# Editing a minibinder against SecB

The binder covers a strand edge and a neighbouring, largely hydrophobic helical surface on SecB, a protein-export chaperone from Gammaproteobacteria.

Target sequence: MAENQPQAEDHQVLLRTIYTKDLSYEAPNAPEIFREEWKPEVALQFDIKVNPLVENTFEVVLTLTITVKTGEKTAYLVELQQAGILSVKGFQEQELAPLFYVYAPSVLFPYARQTVTDLVVKGGFPQLVLQHIHFDQVYAQKVAEQQQASEASGGDTSAGKASGTPTPDAKASKLH

Starting binder, 77 residues: GKDFLEDVDYAEAHIIKGGVLFKLFDKNDKEVSSPRVTLDPENIPESKLPLSFEENAPIFLRVLRFMKKQLEKKKAQ

Structure prediction before any mutation:
């Protein structure tokens, strides 16, 4: 028998939908790049945007930007916007940022990783496996940086925003 | 205001229909809060998830641990 506890309804996150919002792929040096020795150097960047929709409902967009080079030539470029819609209930305002900048991207990233992996293989290149991103560590670093800047300037920071070039695993995997 | 994690010592993740229920306990094993994460079944059928609820639960637990650590840092400062 399910336990009825009123407090179970106080803090809720509802995932309403997950979708690919935008996707682009370019192989600017094909077909010649396929003759080059394959020594991939992978650059991965991400950004997270939160768009309020209606009361307590938000779109979170994880943008991945991936550039793979071999030698000095670009093999391919991918930009992917992986989005999700979250409704939240019972959270205080200061509790929302971790939901948007840690939880939502952590759920969205497996979808995004699979899309990139499939696309790269269809593009004729060796498989790319993106390493895991620790969104909690990146967000914590951003919060610490903003607190230091606020103390130095005496100003107030309005929001934490997780974006950046460096991640714990920005050097994502290449060939198997 | 009082943070819902203030007295929390540990959490249990319970798979429920359409989601995960987290039971939060204080150091005396008293349940103090029960947040939940659910799916909208019309838009995200469970069969289409790249992560099962068993795999999703650790993600939210990590978020709860992050929130608790941030709360402890504010009180230590």
């Amino acid at each position: 028998m399910a336990e009825n506890q009123p407090q179970a309804e106080d803090h809720q996150v509802l995932l309403r939908t997950i979708y690919t919002k935008d996707l682009s792929y370019e192989a600017p040096n094909a077909p010649e790049i396929f003759r080059e020795e394959w020594k991939p150097e992978v650059a991965l960047q991400f950004d997270i945007k939160v768009n309020p929709l209606v009361e307590n409902t938000f779109e979170v967009v994880l943008t991945l930007t991936i550039t793979v080079k071999t030698g000095e030539k670009t093999a391919y470029l991918v930009e992917l916007q992986q989005a999700g819609i979250l409704s939240v209930k019972g959270f205080q305002e200061q509790e929302l940022a971790p939901l948007f900048y840690v939880y939502a991207p952590s759920v969205l990233f497996p979808y995004a990783r699979q899309t990139v992996t499939d696309l790269v293989v269809k593009g004729g290149f060796p498989q790319l496996v993106l390493q895991h991103i620790h969104f909690d560590q990146v967000y914590a670093q951003k919060v610490a940086e903003q607190q230091q800047a606020s103390e130095a300037s005496g100003g107030d920071t309005s929001a934490g925003k997780a974006s950046g070039t460096p991640t714990p695993d920005a050097k994502a995997s290449k060939l198997h | 205001g009082k943070d819902f994690l203030e007295d929390v010592d540990y959490a249990e993740a319970h798979i429920i229909k359409g989601g995960v229920l987290f039971k939060l306990f204080d150091k005396n094993d008293k349940e103090v809060s029960s947040p939940r994460v659910t799916l909208d079944p019309e838009n995200i059928p469970e069969s289409k998830l790249p992560l099962s609820f068993e795999e999703n639960a650790p993600i939210f637990l990590r978020v709860l641990r992050f929130m608790k650590k941030q709360l402890e840092k504010k009180k230590a400062q």

The binder's third strand pairs with the backbone of target H11, V13 and L15. The following loop reaches target P110 and Y111, and the binder's helix lies across target P98 and Y103. All structures and binding effects here come from computation, not measurement.

## Mutant 1: E31D, R62Q

What happens with E31D in a loop and R62Q in the helix?

Result: Predicted binding is greatly reduced. Binder E31 only grazes target Q7, and binder R62 target H132 and D136, yet the mutant has no reliable pose. Such light contacts do not explain the loss.

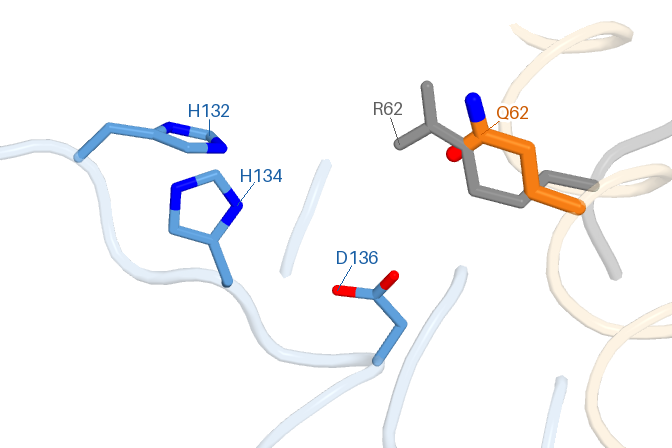
R62Q near target H132, H134 and D136, with the old side chain gray, the new one orange and target residues blue. Each close-up shows one of several predicted models, with close polar atoms joined by dashes; only those that persist from model to model count as bonds in the text.

## Mutant 2: S33E, P50D, F60I

How do strand edit S33E, loop edit P50D and helix edit F60I fare?

Result: The mutant ranks far lower and cannot be placed confidently. Binder S33 is peripheral, but P50 rests on target P110 and Y111, and binder F60 on target V13 and Y103. Added charge or a lost ring may disrupt this nonpolar packing.

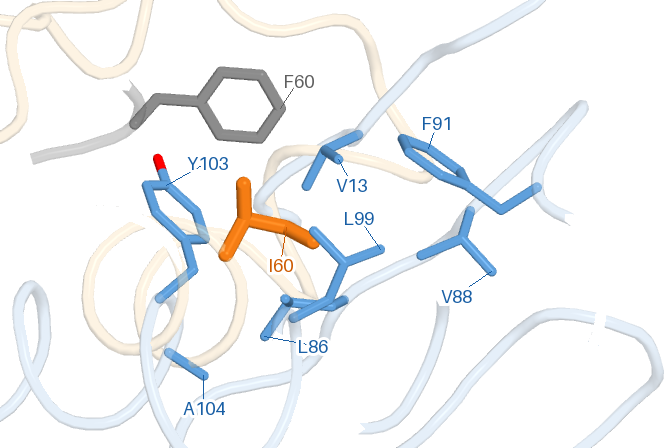
F60I overlaid on the earlier pose, near target V13, L99 and Y103.

## Mutant 3: R36Y, V37W, F66M

What follows from R36Y and V37W in the third strand, plus F66M in the helix?

Result: Predicted affinity falls sharply, leaving no dependable pose. Binder R36 pairs with the target strand, and binder V37 touches target V13 and Y103, where tryptophan may be too large. Methionine also removes a ring from target P98, Y139 and A140.

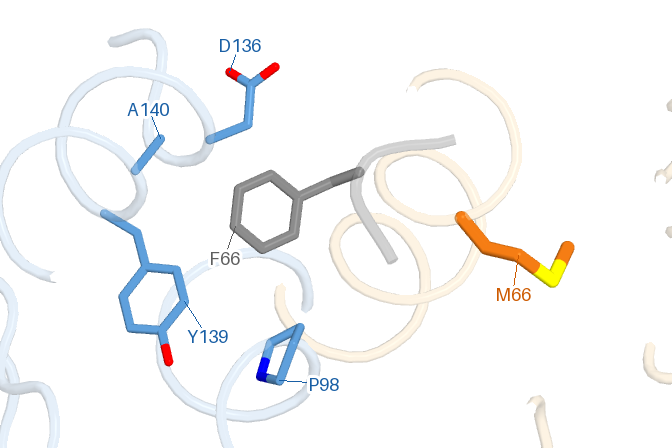
F66M overlaid on the earlier pose, near target P98, Y139 and A140.

## Mutant 4: T38I, F66V

What do the branched replacements T38I and F66V do?

Result: The pair is predicted to be very damaging, and placement becomes uncertain. Binder T38 makes backbone hydrogen bonds to target V13 and L15, which isoleucine could in principle keep. Valine probably cannot cover the phenylalanine's patch, though neither edit is isolated.

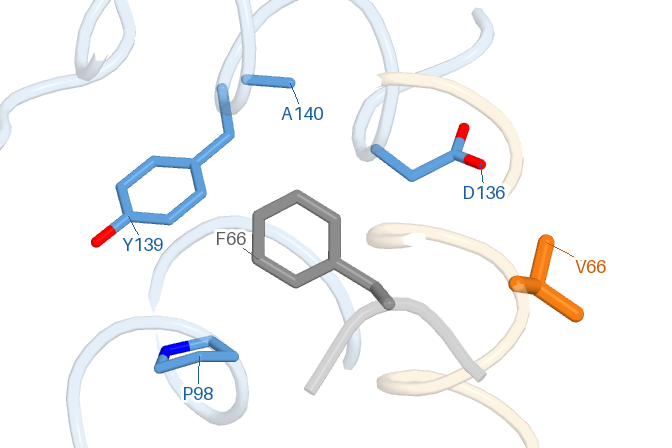
F66V on the earlier pose, beside target P98, Y139 and A140.

## Mutant 5: F4I, V32L, R36L

How does the binder respond to loop edit F4I with strand edits V32L and R36L?

Result: It is far inferior by the score, with no convincing pose. Binder F4 lies against target H11 and E95, and binder R36 against target Q12, so shorter side chains may forfeit that packing. Binder V32 only brushes target Q7.

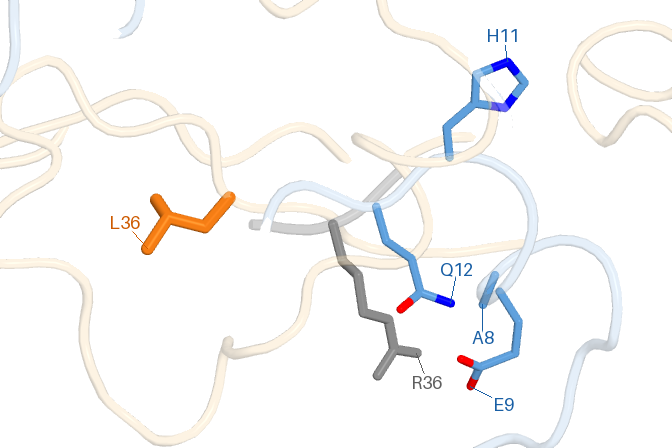
R36L on the earlier pose, near target E9, H11 and Q12.

## Mutant 6: L51F, F66Q

What if L51F adds a ring to the loop while F66Q removes one from the helix?

Result: Predicted binding is much reduced, and the pose is unresolved. Phenylalanine may crowd target P110, which binder L51 touches, while polar glutamine may suit target P98, Y139 and A140 poorly.

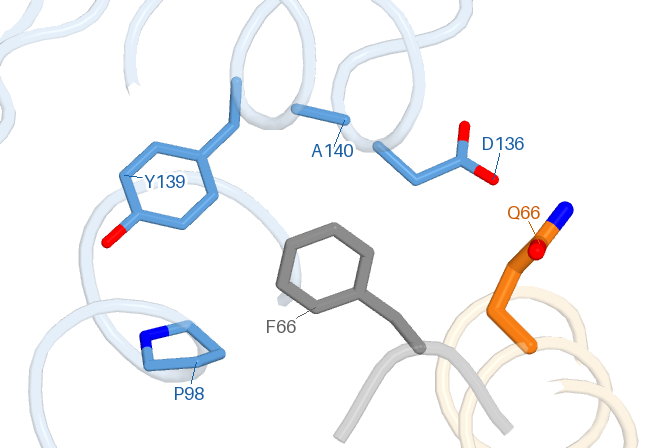
F66Q on the earlier pose, facing target P98, Y139 and A140.

## Mutant 7: D3F, L39F, L51V

What comes of loop edits D3F and L51V with strand edit L39F?

Result: This mutant ranks much lower and lacks a trustworthy pose. D3F removes a like charge near target E95, but any relief may be outweighed by extra bulk from L39F at target L15, or shorter reach from L51V at target P110.

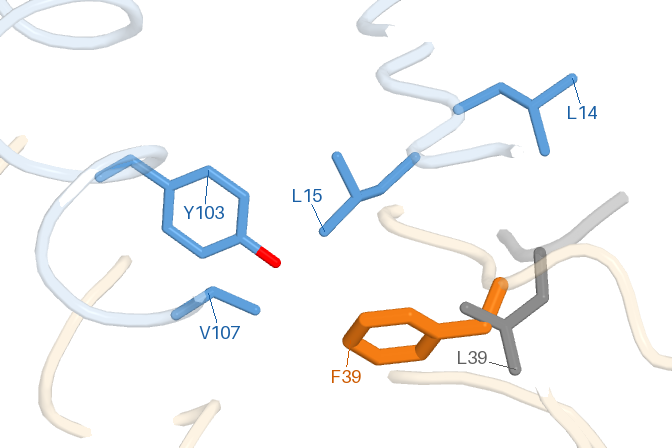
L39F with target L14, L15, Y103 and V107.

## Mutant 8: T38M, L39I, L51K

How do T38M and L39I in the strand combine with L51K in the loop?

Result: Predicted affinity falls steeply, and no clear pose emerges. Both strand positions originally meet target L15, and reshaping them may disturb the pairing. Lysine also brings charge to a nonpolar contact with target P110.

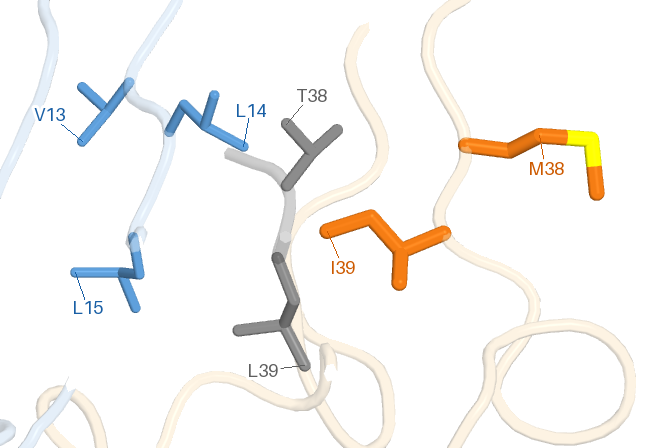
T38M and L39I on the earlier pose, along target V13, L14 and L15.

## Mutant 9: D40Y, I59L, F60Q

What is the effect of loop edit D40Y with helix edits I59L and F60Q?

Result: The set is predicted to be severely damaging, with placement in doubt. Binder D40 meets target L15 and R16, while binder I59 and F60 both touch target Y103. Making that hydrophobic cluster more polar is one plausible cause.

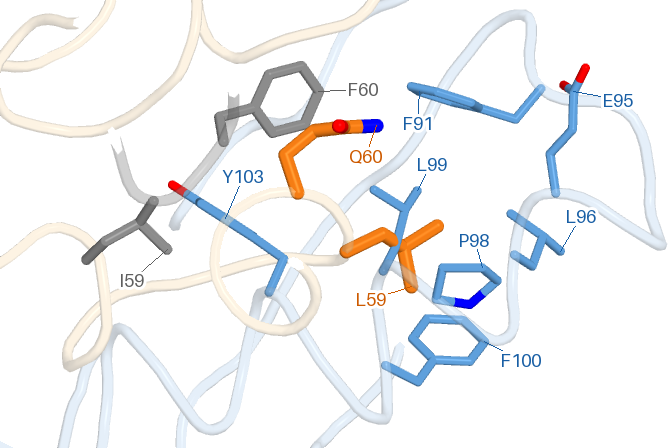
I59L and F60Q overlaid on the earlier pose, with target P98, L99 and Y103.

## Mutant 10: N43M

What does the loop edit N43M do alone?

Result: Predicted binding is reduced. Binder N43 hydrogen-bonds to the backbone of target R16 and touches target T17. Methionine touches both but loses the bond, suggesting that packing cannot replace this polar link.

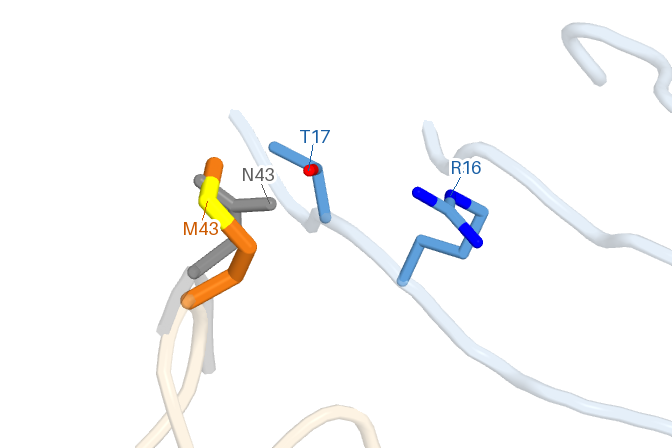
N43M beside target R16 and T17.

## Mutant 11: P50K

How does the loop edit P50K fare alone?

Result: It ranks far lower, without a reliable pose. Proline restrains the binder's backbone and offers a compact ring to target P110 and Y111. Flexible, charged lysine probably does neither job.

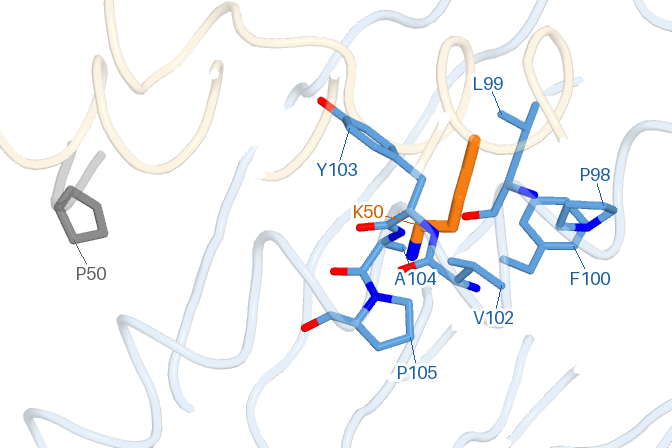
P50K overlaid on the earlier pose, with target P98, V102 and Y103.

## Mutant 12: V37F, I59E

What happens with V37F in the strand and I59E in the helix?

Result: The mutant is greatly inferior by the score, and its position is uncertain. Binder I59 covers target Y103, S106 and V107, where burying a charge is probably costly. V37F may also crowd target V13 and Y103.

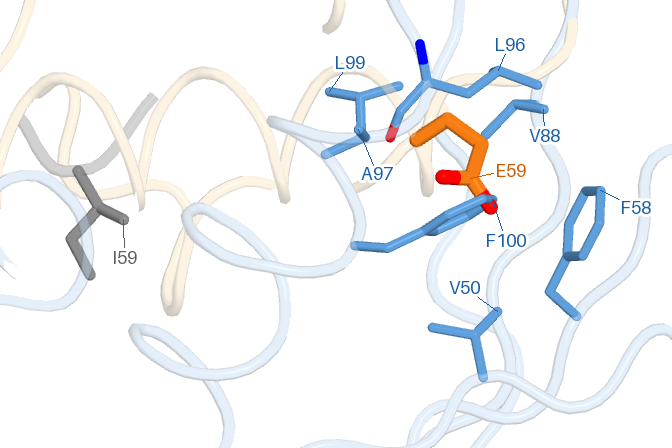
I59E overlaid on the earlier pose, with target L96, L99 and F100.

## Mutant 13: L39V

What does shortening a strand side chain with L39V do?

Result: Predicted affinity rises, making this the best design so far. Valine keeps leucine's contact with target L15. Its small size and preference for strands may steady the pairing; the larger L39F and L39I appear only with other edits, so they offer no clean comparison.

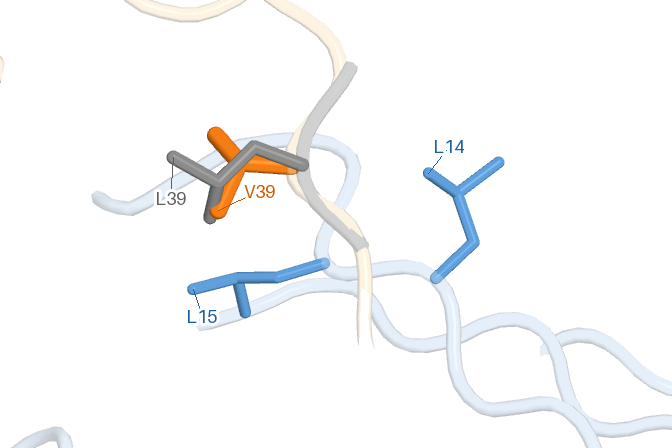
L39V beside target L14 and L15.

## Mutant 14: E31Q, T38L, P50V

With L39V carried forward, how do loop edits E31Q and P50V and strand edit T38L fare?

Result: Predicted binding is greatly reduced, with no dependable pose. Beforehand, binder E31 has no steady contact, T38 pairs with target V13 and L15, and binder P50 touches target Y111. Given P50K, losing proline is a reasonable suspect.

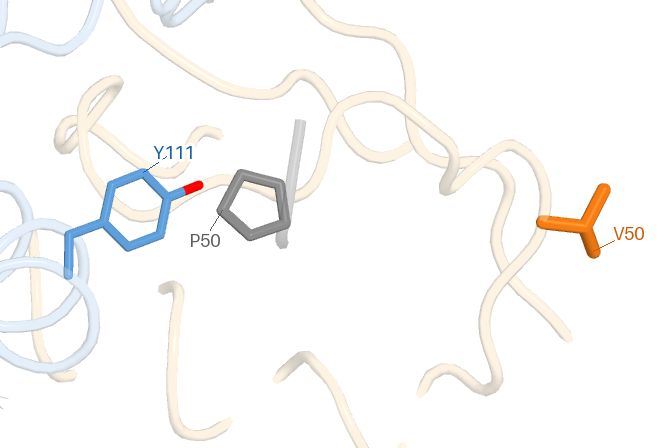
P50V on the earlier pose, near target Y111.

## Mutant 15: E31Q, T38L

What do E31Q and T38L do with binder P50 retained?

Result: The pair is predicted to be advantageous and joins L39V in the best design so far. Binder L38 keeps the backbone bonds and adds packing against target Q12, while binder Q31 merely grazes target Q7. Binder R36 loses its contact with target Q12, as does binder F60 with target V13.

Leucine's packing may explain the gain, though the two edits are not separated. The comparison with mutant 14 does isolate P50V as very damaging in the prediction.

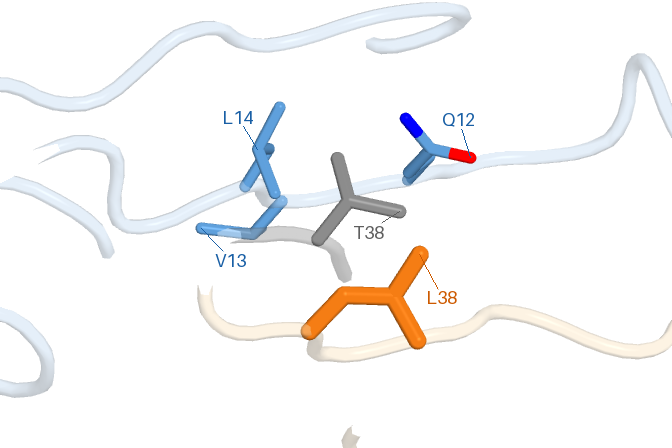
T38L with target Q12, V13 and L14.

## Mutant 16: D9L, N43E

What follows from D9L in the first strand and N43E in the loop?

Result: Predicted affinity falls sharply, and the pose becomes unreliable. In the best design so far, binder D9 forms a salt bridge with target K174 and a backbone bond with target L175, both in the C-terminal tail. Leucine cannot form that bridge, and N43E may lose the hydrogen bond to the backbone of target R16.

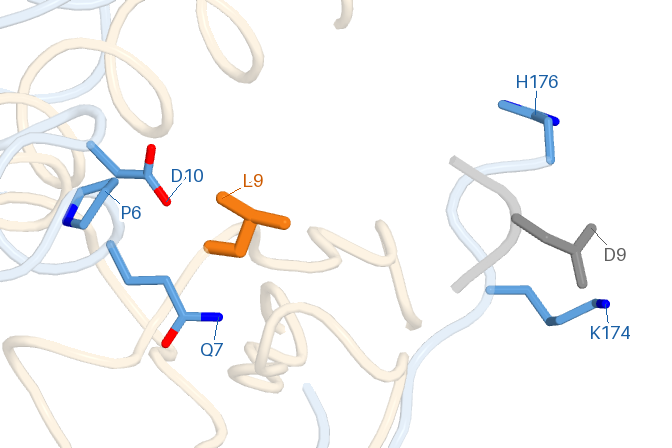
D9L overlaid on the earlier pose, near target D10, K174 and H176.

## Mutant 17: P35V, S47D, K48R

How do strand edit P35V and loop edits S47D and K48R fare?

Result: The mutant ranks higher, and all three edits are kept. Binder V35 touches target H11 as proline does, position 47 still has no steady contact, and position 48 still grazes target Y111.

Elsewhere, binder D9, F60 and L61 gain contacts with target H176, V13 and S173, respectively, while binder V37 loses target V13. Valine may make the strand more regular, but no single edit can be credited.

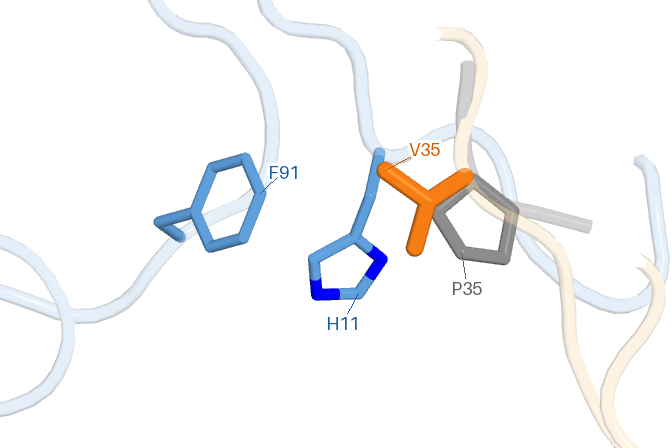
P35V beside target H11 and F91.

## The overall best design

Mutant 17 is the overall best, carrying E31Q, P35V, T38L, L39V, S47D and K48R. It ranks far higher than the start, and its interface is predicted with confidence.

Final sequence: GKDFLEDVDYAEAHIIKGGVLFKLFDKNDKQVSSVRVLVDPENIPEDRLPLSFEENAPIFLRVLRFMKKQLEKKKAQ

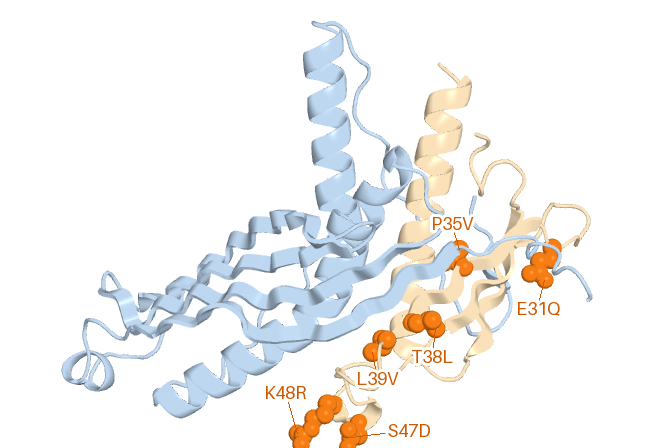
The whole final complex, with the target pale blue, the binder pale orange and side chains that differ from the start as orange spheres.

## What SecB wants from a binder

The predictions favor backbone pairing from binder positions 36, 38 and 40 to target H11, V13 and L15, supported by modest nonpolar side chains. Valine at binder 39 has direct support, while leucine at 38 and valine at 35 succeed within combinations. In the following loop, single-edit comparisons favor keeping asparagine at 43 for its hydrogen bond and proline at 50 against target P110 and Y111.

The favored helix presents hydrophobic I59, F60, V63, F66 and M67 to the surface around target P98 and Y103. The binder's first strand also pairs with the target's tail, with acidic binder D9 opposite target K174, although that tail may be flexible.

The predictions argue against replacing binder P50 or giving up the polar bond at N43. More tentatively, because these edits come in groups, they disfavor aromatic bulk at binder 37 and 39, charged or polar residues at 51, 59 and 60, and losing the ring at 66.